Designing an antibody against ribonuclease VapC

The target, bacterial ribonuclease VapC: MIHLDTSVLVDALTGPRRSARALRRAIEQGERILLSTLVVYEWLRGPRSDEELAAQEALFPRESAVAFGREEAALAATLYRAVRRPRGREIDLAVAACAITHGAQFWTLNSEDFRDVPELALFAPGGA

The starting antibody Fv: VH: EVQLVQSGAEVKKPGASVKVSCKASGYDFTLFYMYWVRQAPGQGLEWIGEINPYNGKTNFNEKFKSRATLTVDTSTSTAYLELSSLRSEDTAVYYCAREGETEYWGQGTLVTVSS VL: DIQMTQSPSSLSASVGDRVTITCKASQNIKDYLAWFQQKPGKAPKGLIYSADSLASGVPSRFSGSGSGTDFTLTISSLQPEDFATYYCQQDKSFPWTFGQGTKVEIK

The two are predicted to dock like this:
């Protein structure tokens, strides 16, 4: 089970789509892909074309997004206190909390920025 | 009320090993990284490495990687540093520190290596 | 490894003086810099993180500035309890590295 960060979703579905092959492979191998409602928010507020929105809905319908609820809020607050550098990372830590509460591996293009979150399991597509 | 209490001073001969403990209390032990620093007498601070107490994953200063072992026992909320093949230049105070927005340090453990 | 160089190595000052300690990194560390205070026989104490963020419970006379490679710790009005050794530390890359320290002594 893999929870996508916004960075991977954008990189897979927009522009040169550099992450598209790795994402397709994960889906073909039977991995369940999760998006939190926080990632959906960041995706929808961005400069997306109608085609990109349609692709996202076809692959990852918003109605299947996992909620940021009371359990995730409590964990996100603890994660905020557990890192040296919490400022500017409030949403990132909240998304990480969603991955942790669902027992999912976390897929991000910025994996080094999450090394300080003890409970977070990072996904490494293709050894990179 | 967060506390890190370290084991007592040790005297060792060259070639021996030492294991320093760091017992944590007052917080959820597995949610915060623990790291280790040493300080030779009259000298500055040197980072040894860190451990993720949730899964035991470590990162080391390459200088120590072949001789240092970091472990945790989550049932006792205790972190350990073991340093092998001791030399006289390993004489130092060894500190544990809990990483976070607020950092807490142990009181230090003097390890003396002498013939 | 990223080298951290402090200046001066030591200084003498009087109560009430403004004290400035500098720290230079061998490569760009953005704002990934912390300052620590250490008194004899005691563990280091964190003063400042992220170059300019004052740790909880640290008096407002302490301040940090800088980014990239050049950083400064300032004590605006030195107090008797501030006589100690000060270390900068980078936490951008492993291994984390410290400056050699600056000893602040009573004049």
């Amino acid at each position: 089970m893999i929870h996508l960060d916004t960075s991977v979703l954008v990189d897979a579905l927009t522009g040169p789509r550099r992450s598209a092959r790795a994402l397709r492979r994960a889906i073909e191998q039977g991995e369940r892909i999760l998006l939190s409602t926080l990632v959906v928010y960041e995706w929808l507020r961005g400069p997306r074309s109608d085609e990109e929105l349609a692709a996202q809905e076809a692959l990852f319908p918003r109605e299947s997004a996992v909620a940021f609820g009371r359990e995730e809020a409590a964990l996100a607050a603890t994660l905020y206190r557990a890192v040296r550098r919490p400022r500017g990372r409030e949403i990132d830590l909240a998304v990480a909390a969603c991955a942790i509460t669902h027992g999912a591996q976390f897929w991000t293009l910025n994996s080094e920025d999450f090394r300080d979150v003890p409970e977070l399991a990072l996904f490494a597509p293709g050894g990179a | 009320e967060v506390q890190l209490v370290q084991s007592g001073a040790e005297v060792k001969k060259p070639g021996a090993s030492v294991k320093v403990s760091c017992k944590a209390s007052g917080y959820d032990f597995t949610l915060f990284y623990m790291y280790w620093v040493r300080q030779a007498p009259g000298q500055g601070l040197e980072w040894i490495g860190e451990i993720n107490p949730y899964n035991g994953k470590t990162n080391f200063n390459e200088k120590f990687k072949s001789r240092a072992t970091l472990t945790v026992d989550t049932s006792t909320s205790t972190a350990y540093l073991e340093l092998s093949s001791l030399r006289s230049e390993d004489t130092a105070v060894y500190y544990c520190a809990r990483e976070g927005e607020t950092e807490y340090w142990g009181q230090g453990t003097l390890v003396t290596v002498s013939s | 490894d990223i080298q951290m160089t402090q200046s001066p190595s030591s200084l003498s000052a009087s109560v009430g003086d403004r004290v400035t300690i500098t720290c230079k990194a061998s490569q760009n560390i953005k704002d990934y810099l912390a300052w620590f205070q250490q008194k004899p026989g005691k563990a280091p104490k964190g003063l400042i993180y992220s170059a300019d963020s004052l740790a909880s419970g640290v008096p407002s006379r302490f301040s940090g500035s800088g980014s990239g490679t050049d950083f400064t710790l300032t004590i605006s009005s030195l107090q008797p309890e501030d006589f100690a050794t000060y270390y900068c530390q980078q936490d951008k890359s492993f291994p984390w590295t410290f400056g050699q320290g600056t000893k602040v002594e009573i004049k």

The site spans a helical stretch from Leu75 to Ala82, the arginine-rich loop from Val83 to Arg87, and a second segment around Arg115 to Glu119. Antibody residues are marked VH or VL and numbered sequentially along each chain; unmarked residues belong to VapC. All structures and binding outcomes here come from computation, not measurement.

1. VH Asn55Ser/Glu101Met/Glu103Asp. In CDR-H3, VH Glu101 lies against Arg81 and Pro86, and VH Glu103 forms a salt bridge with Arg84; VH Asn55 has no steady contact. The mutant is predicted to associate more readily than the starting antibody and becomes the working design. VH Met101 keeps the backbone hydrogen bonds to Arg81 and Val83 and also reaches Tyr80, while VH Asp103 preserves the bridge. New links join VH Thr30 to Glu119 and VL Asp52 to Arg87. Methionine's greasy chain may suit this patch, though no mutation is isolated.

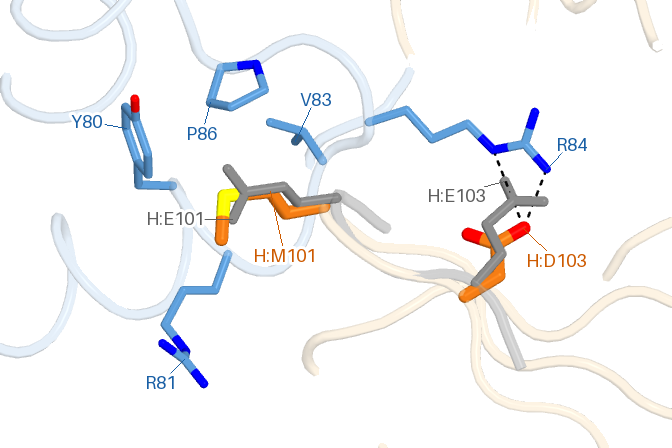
VH Glu101Met/Glu103Asp near Tyr80, Arg81, Val83, Arg84 and Pro86, with old side chains gray, new ones orange and target residues blue. These views use one predicted model apiece and draw its polar contacts as dashes; the text follows the consensus of the predictions, so the two can differ.

2. VH Phe32Asn with VL Asp31Gln/Asp91Trp. VH Phe32 rests on Thr78, Arg81 and Ala82, while VL Asp31 and VL Asp91 pair with Arg85 and Arg84, respectively. Per the model, binding drops sharply, and no reliable pose emerges. Losing helix packing and charge pairing together may be too much.

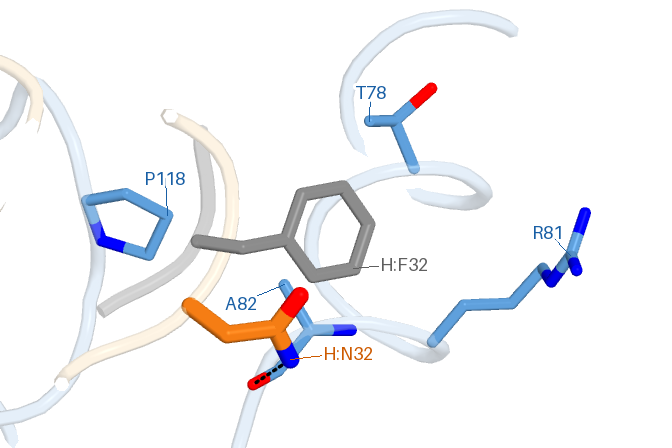
VH Phe32Asn with Thr78, Arg81, Ala82 and Pro118.

3. VH Asn52Arg with VL Ser50Asn/Trp96Ile. VH Asn52 hydrogen-bonds to the Pro118 backbone, VL Ser50 bonds to Arg85, and VL Trp96 lies against Arg84. The combination probably impairs binding severely, as the model cannot settle on a placement. Arginine may crowd Pro118, and isoleucine lacks tryptophan's broad face.

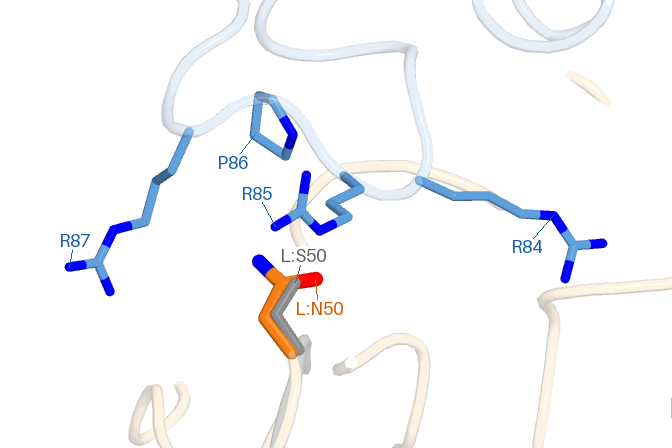
VL Ser50Asn beside Arg84, Arg85, Pro86 and Arg87.

4. VL Asp91Tyr. The CDR-L3 aspartate forms a salt bridge with Arg84. The mutation seems to diminish predicted affinity. Tyrosine packs against Arg84 instead, and hydrogen bonds from VL Asp31 and VL Ser50 to Arg85 disappear. Among these neighbors, the ring apparently does not repay the lost polar contacts.

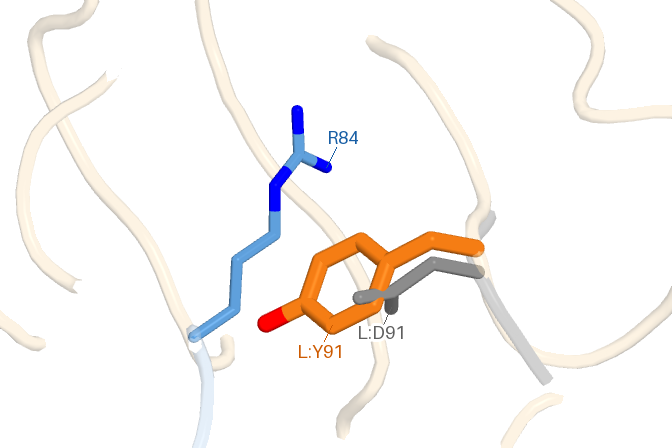
VL Asp91Tyr next to Arg84.

5. VL Tyr49Pro/Ser50Lys/Ser53Gly. Framework VL Tyr49 leans on Arg84, and the CDR-L2 serines bond to Arg85 and Arg87, respectively. The mutant is predicted to associate far less readily than the working design, with no trustworthy pose. Lysine brings positive charge toward arginines, and proline and glycine could reshape the loop.

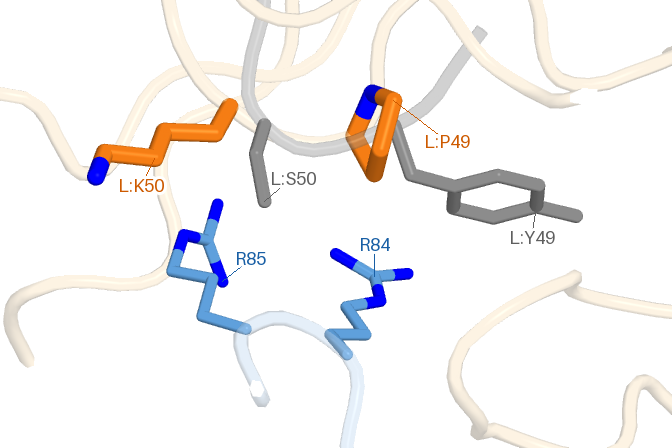
VL Tyr49Pro/Ser50Lys with Arg84 and Arg85.

6. VH Asn52Trp/Tyr54His with VL Ala34Lys. The VH residues contact Pro118 and Glu119, respectively, and VL Ala34 grazes Arg84. Modelled binding falls steeply, leaving the pose uncertain. Tryptophan may be too large here, and lysine could repel Arg84.

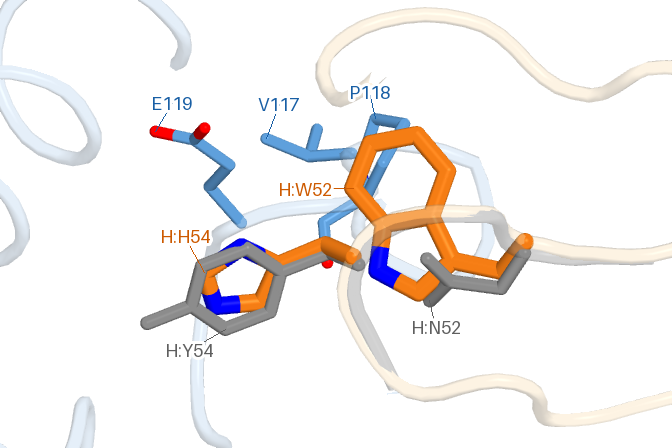
VH Asn52Trp/Tyr54His laid onto the earlier design's pose, with Val117, Pro118 and Glu119.

7. VH Tyr35Glu/Asn52Gln with VL Tyr49His. Both tyrosines contact Arg84, the VH one through a hydrogen bond, while VH Asn52 holds Pro118. These mutations probably weaken binding greatly, and no convincing complex is predicted. An added acid near the arginine apparently cannot offset whatever the set disrupts.

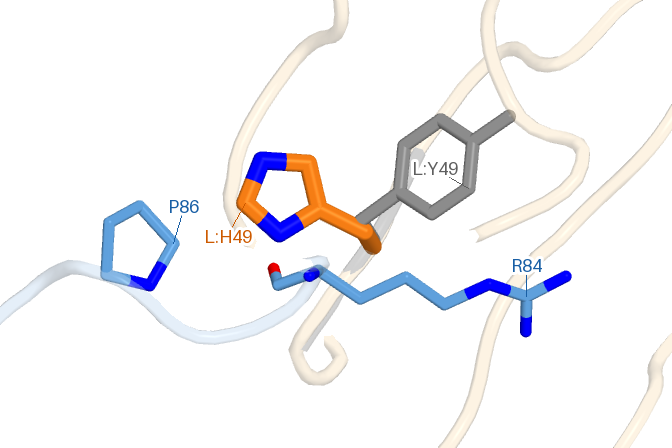
VL Tyr49His laid onto the earlier design's pose, with Arg84 and Pro86.

8. VL Ser53Gly. This serine hydrogen-bonds to Arg87. Its replacement seems to cut predicted affinity drastically, and the antibody has no dependable placement. The lost hydroxyl or a looser CDR-L2 may be responsible, and this mutation alone could account for mutant 5.

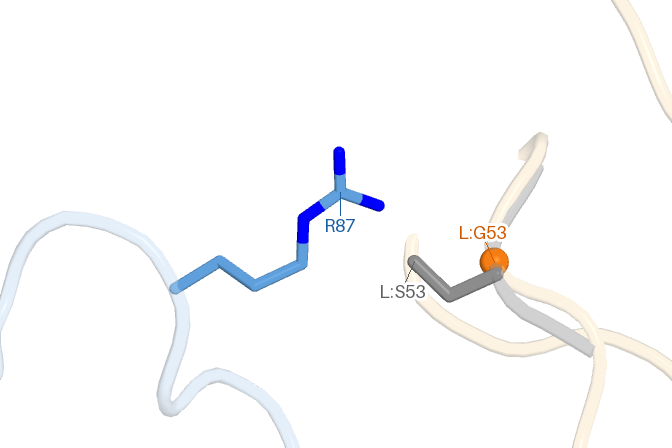
VL Ser53Gly laid onto the earlier design's pose, with Arg87.

9. VH Glu99Thr with VL Ser50Gly/Asp91Tyr. Both acids contact Arg84, and VL Ser50 bonds to Arg85. The mutant is predicted to associate more readily than the working design and takes its place. VH Thr99 and VL Tyr91 pack on Arg84, and VL Gly50 bonds to Arg85 through its backbone, although some neighboring contacts with Arg85 and Arg87 lapse. Since VL Asp91Tyr alone was unfavorable, context matters: the smaller companions perhaps make room for the ring.

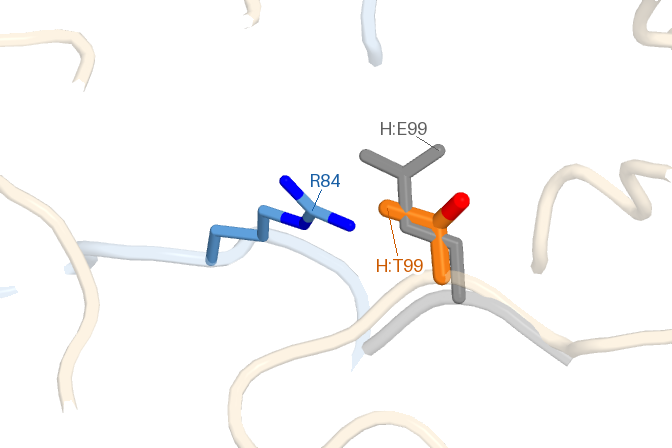
VH Glu99Thr beside Arg84.

10. VH Leu31Phe/Tyr35Leu/Tyr54Gln. VH Leu31 nestles against Leu75, Thr78 and Glu119, VH Tyr35 bonds to Arg84, and VH Tyr54 covers Pro118 and Glu119. Per the model, binding moves far downward, without a clear pose. Leucine cannot replace the tyrosine's hydrogen bond, and phenylalanine may fit the helix poorly.

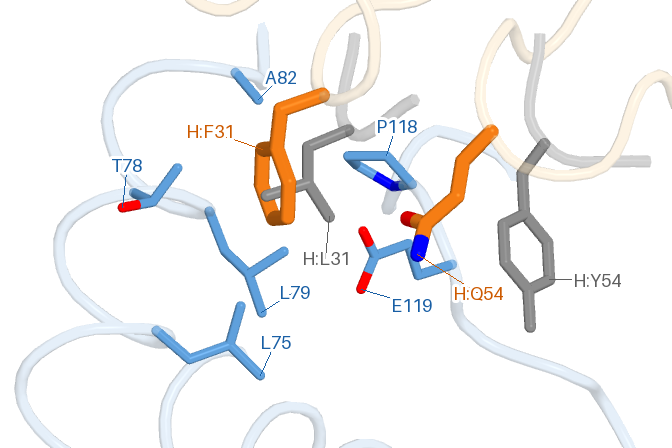
VH Leu31Phe/Tyr54Gln with Leu75, Thr78, Leu79, Ala82, Pro118 and Glu119.

11. VH Leu31His/Asn52Asp/Tyr54Asp. The original residues span the surface from Leu75 to Pro118 and Glu119. The trio probably harms binding badly, and the model finds no firm arrangement. Polar groups replace packing surfaces, and the aspartates may repel Glu119.

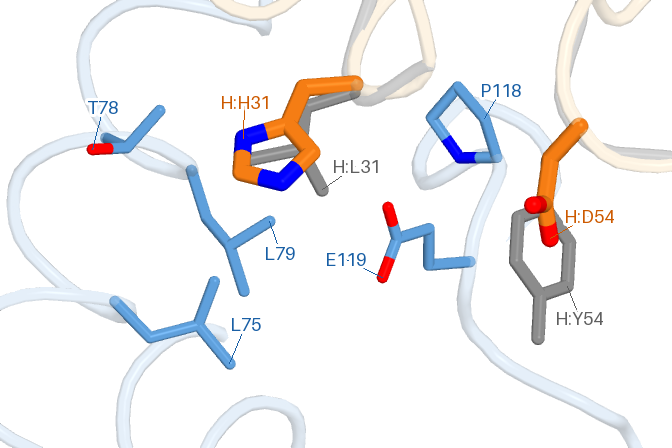
VH Leu31His/Tyr54Asp laid onto the earlier design's pose, with Leu75, Thr78, Leu79, Pro118 and Glu119.

12. VH Gly100Met with VL Tyr49Phe/Asp52Asn. VH Gly100 skims Arg81 through Arg84, VL Tyr49 rests on Arg84, and VL Asp52 now pairs with Arg85. Predicted affinity seems to collapse, along with confidence in the pose. There may be no room for methionine, and asparagine gives up the charge.

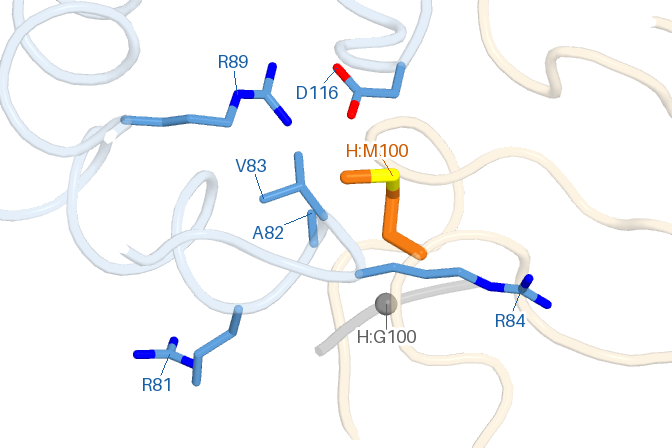
VH Gly100Met laid onto the earlier design's pose, with Arg81 through Arg84, Arg89 and Asp116.

13. VH Asp28Ser. This CDR-H1 aspartate only brushes Thr78. The mutant is predicted to associate more readily and becomes the working design. Serine makes no steady contact, so the contacts do not explain the gain.

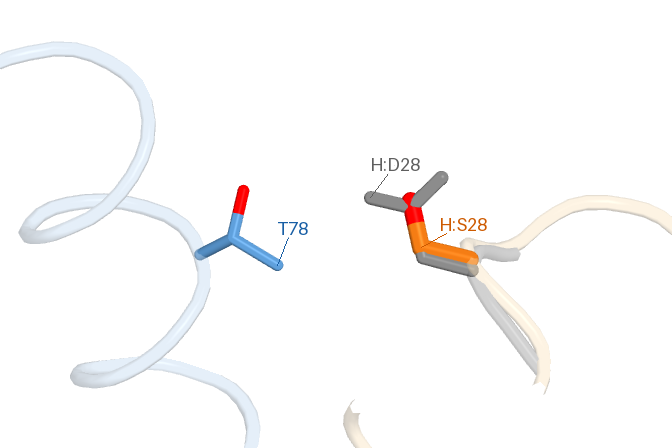
VH Asp28Ser near Thr78.

14. VH Tyr54Phe. The tyrosine lies over Pro118 and Glu119. Modelled binding moves neither up nor down to any real extent, and the working design keeps tyrosine. Phenylalanine makes the same contacts, suggesting that the hydroxyl is dispensable.

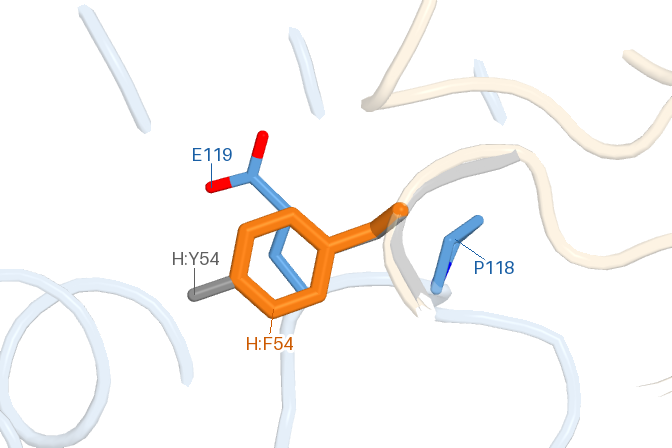
VH Tyr54Phe with Pro118 and Glu119.

15. VH Tyr33Phe/Tyr54Gly/Asp103Met. VH Tyr33 bonds to the Arg115 backbone and packs on Asp116 and Pro118, VH Tyr54 covers Pro118 and Glu119, and VH Asp103 pairs with Arg84. Computed binding is probably much impaired. VH Phe33 keeps the packing but loses the bond, VH Gly54 and the unchanged VH Asn52 let go of the target, and VH Met103 hardly reaches Arg84. Both loops appear less securely held, despite new packing on Arg84 and Arg85.

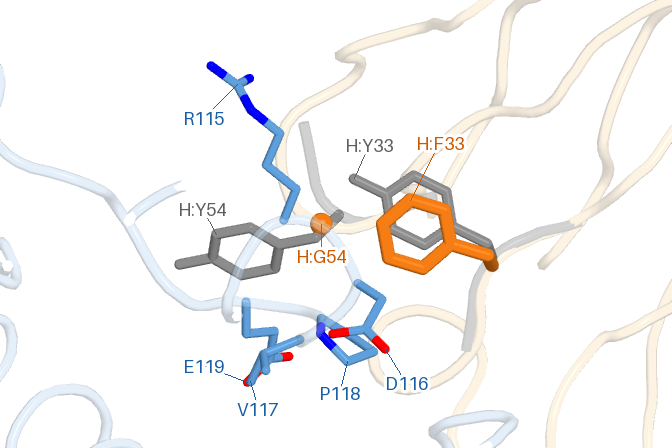
VH Tyr33Phe/Tyr54Gly alongside Arg115 through Glu119.

16. VH Asp103Tyr with VL Asp52Trp/Gln89Glu. VH Asp103 pairs with Arg84, VL Asp52 pairs with Arg85 and Arg87, and VL Gln89 hydrogen-bonds to Arg84. The set seems to lower predicted affinity. VL Glu89 gains a bridge to Arg84, VH Tyr103 bonds to and packs on it, and VL Trp52 lies against Arg87. However, VL Tyr49 and VL Trp96 lose Arg84, so the new arrangement may disturb the existing aromatic packing.

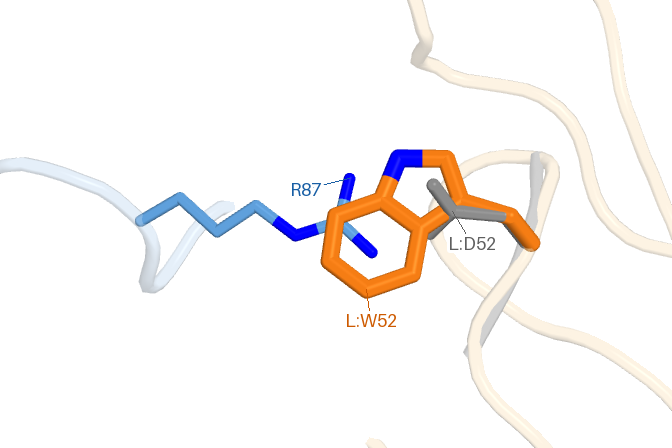
VL Asp52Trp beside Arg87, with the old binder laid onto the new pose.

The best design is mutant 13, carrying VH Asp28Ser/Asn55Ser/Glu99Thr/Glu101Met/Glu103Asp and VL Ser50Gly/Asp91Tyr. It has a confidently modelled interface and is predicted to bind far better than the starting antibody.

Its sequence: VH: EVQLVQSGAEVKKPGASVKVSCKASGYSFTLFYMYWVRQAPGQGLEWIGEINPYSGKTNFNEKFKSRATLTVDTSTSTAYLELSSLRSEDTAVYYCARTGMTDYWGQGTLVTVSS VL: DIQMTQSPSSLSASVGDRVTITCKASQNIKDYLAWFQQKPGKAPKGLIYGADSLASGVPSRFSGSGSGTDFTLTISSLQPEDFATYYCQQYKSFPWTFGQGTKVEIK

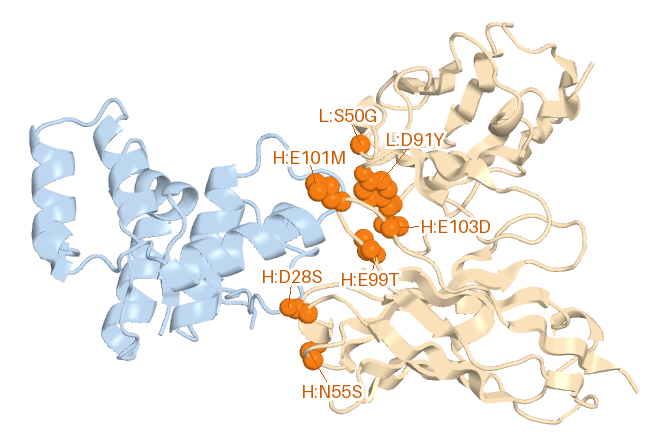
The final complex, with VapC pale blue, the antibody pale orange and side chains that differ from the start as orange spheres.

The predictions favor surrounding Arg84 with mixed chemistry: an acid at VH 103, hydrogen bonds from VH Tyr35 and VL Gln89, and aromatic rings at VL 49 and 96. Tyrosine at VL 91 is favored only in company with VH Thr99 and VL Gly50. Arg85 and Arg87 are met by aspartates at VL 31 and 52 and by VL Ser53, whose importance has the most direct support.

On the helix, the favored design uses nonpolar VH Leu31, Phe32 and Met101, with glycine at VH 100. Around Arg115 to Glu119, it uses hydrogen bonds from VH Thr30, Tyr33 and Asn52, plus either tyrosine or phenylalanine at VH 54. At the edge, serine is preferred to aspartate at VH 28.

The predictions argue against glycine at VL 53. More tentatively, since these mutations came in groups, they discourage lysine near the arginines, acids beside Glu119, bulk at VH 52 or 100, and stripping away the rings that line the interface.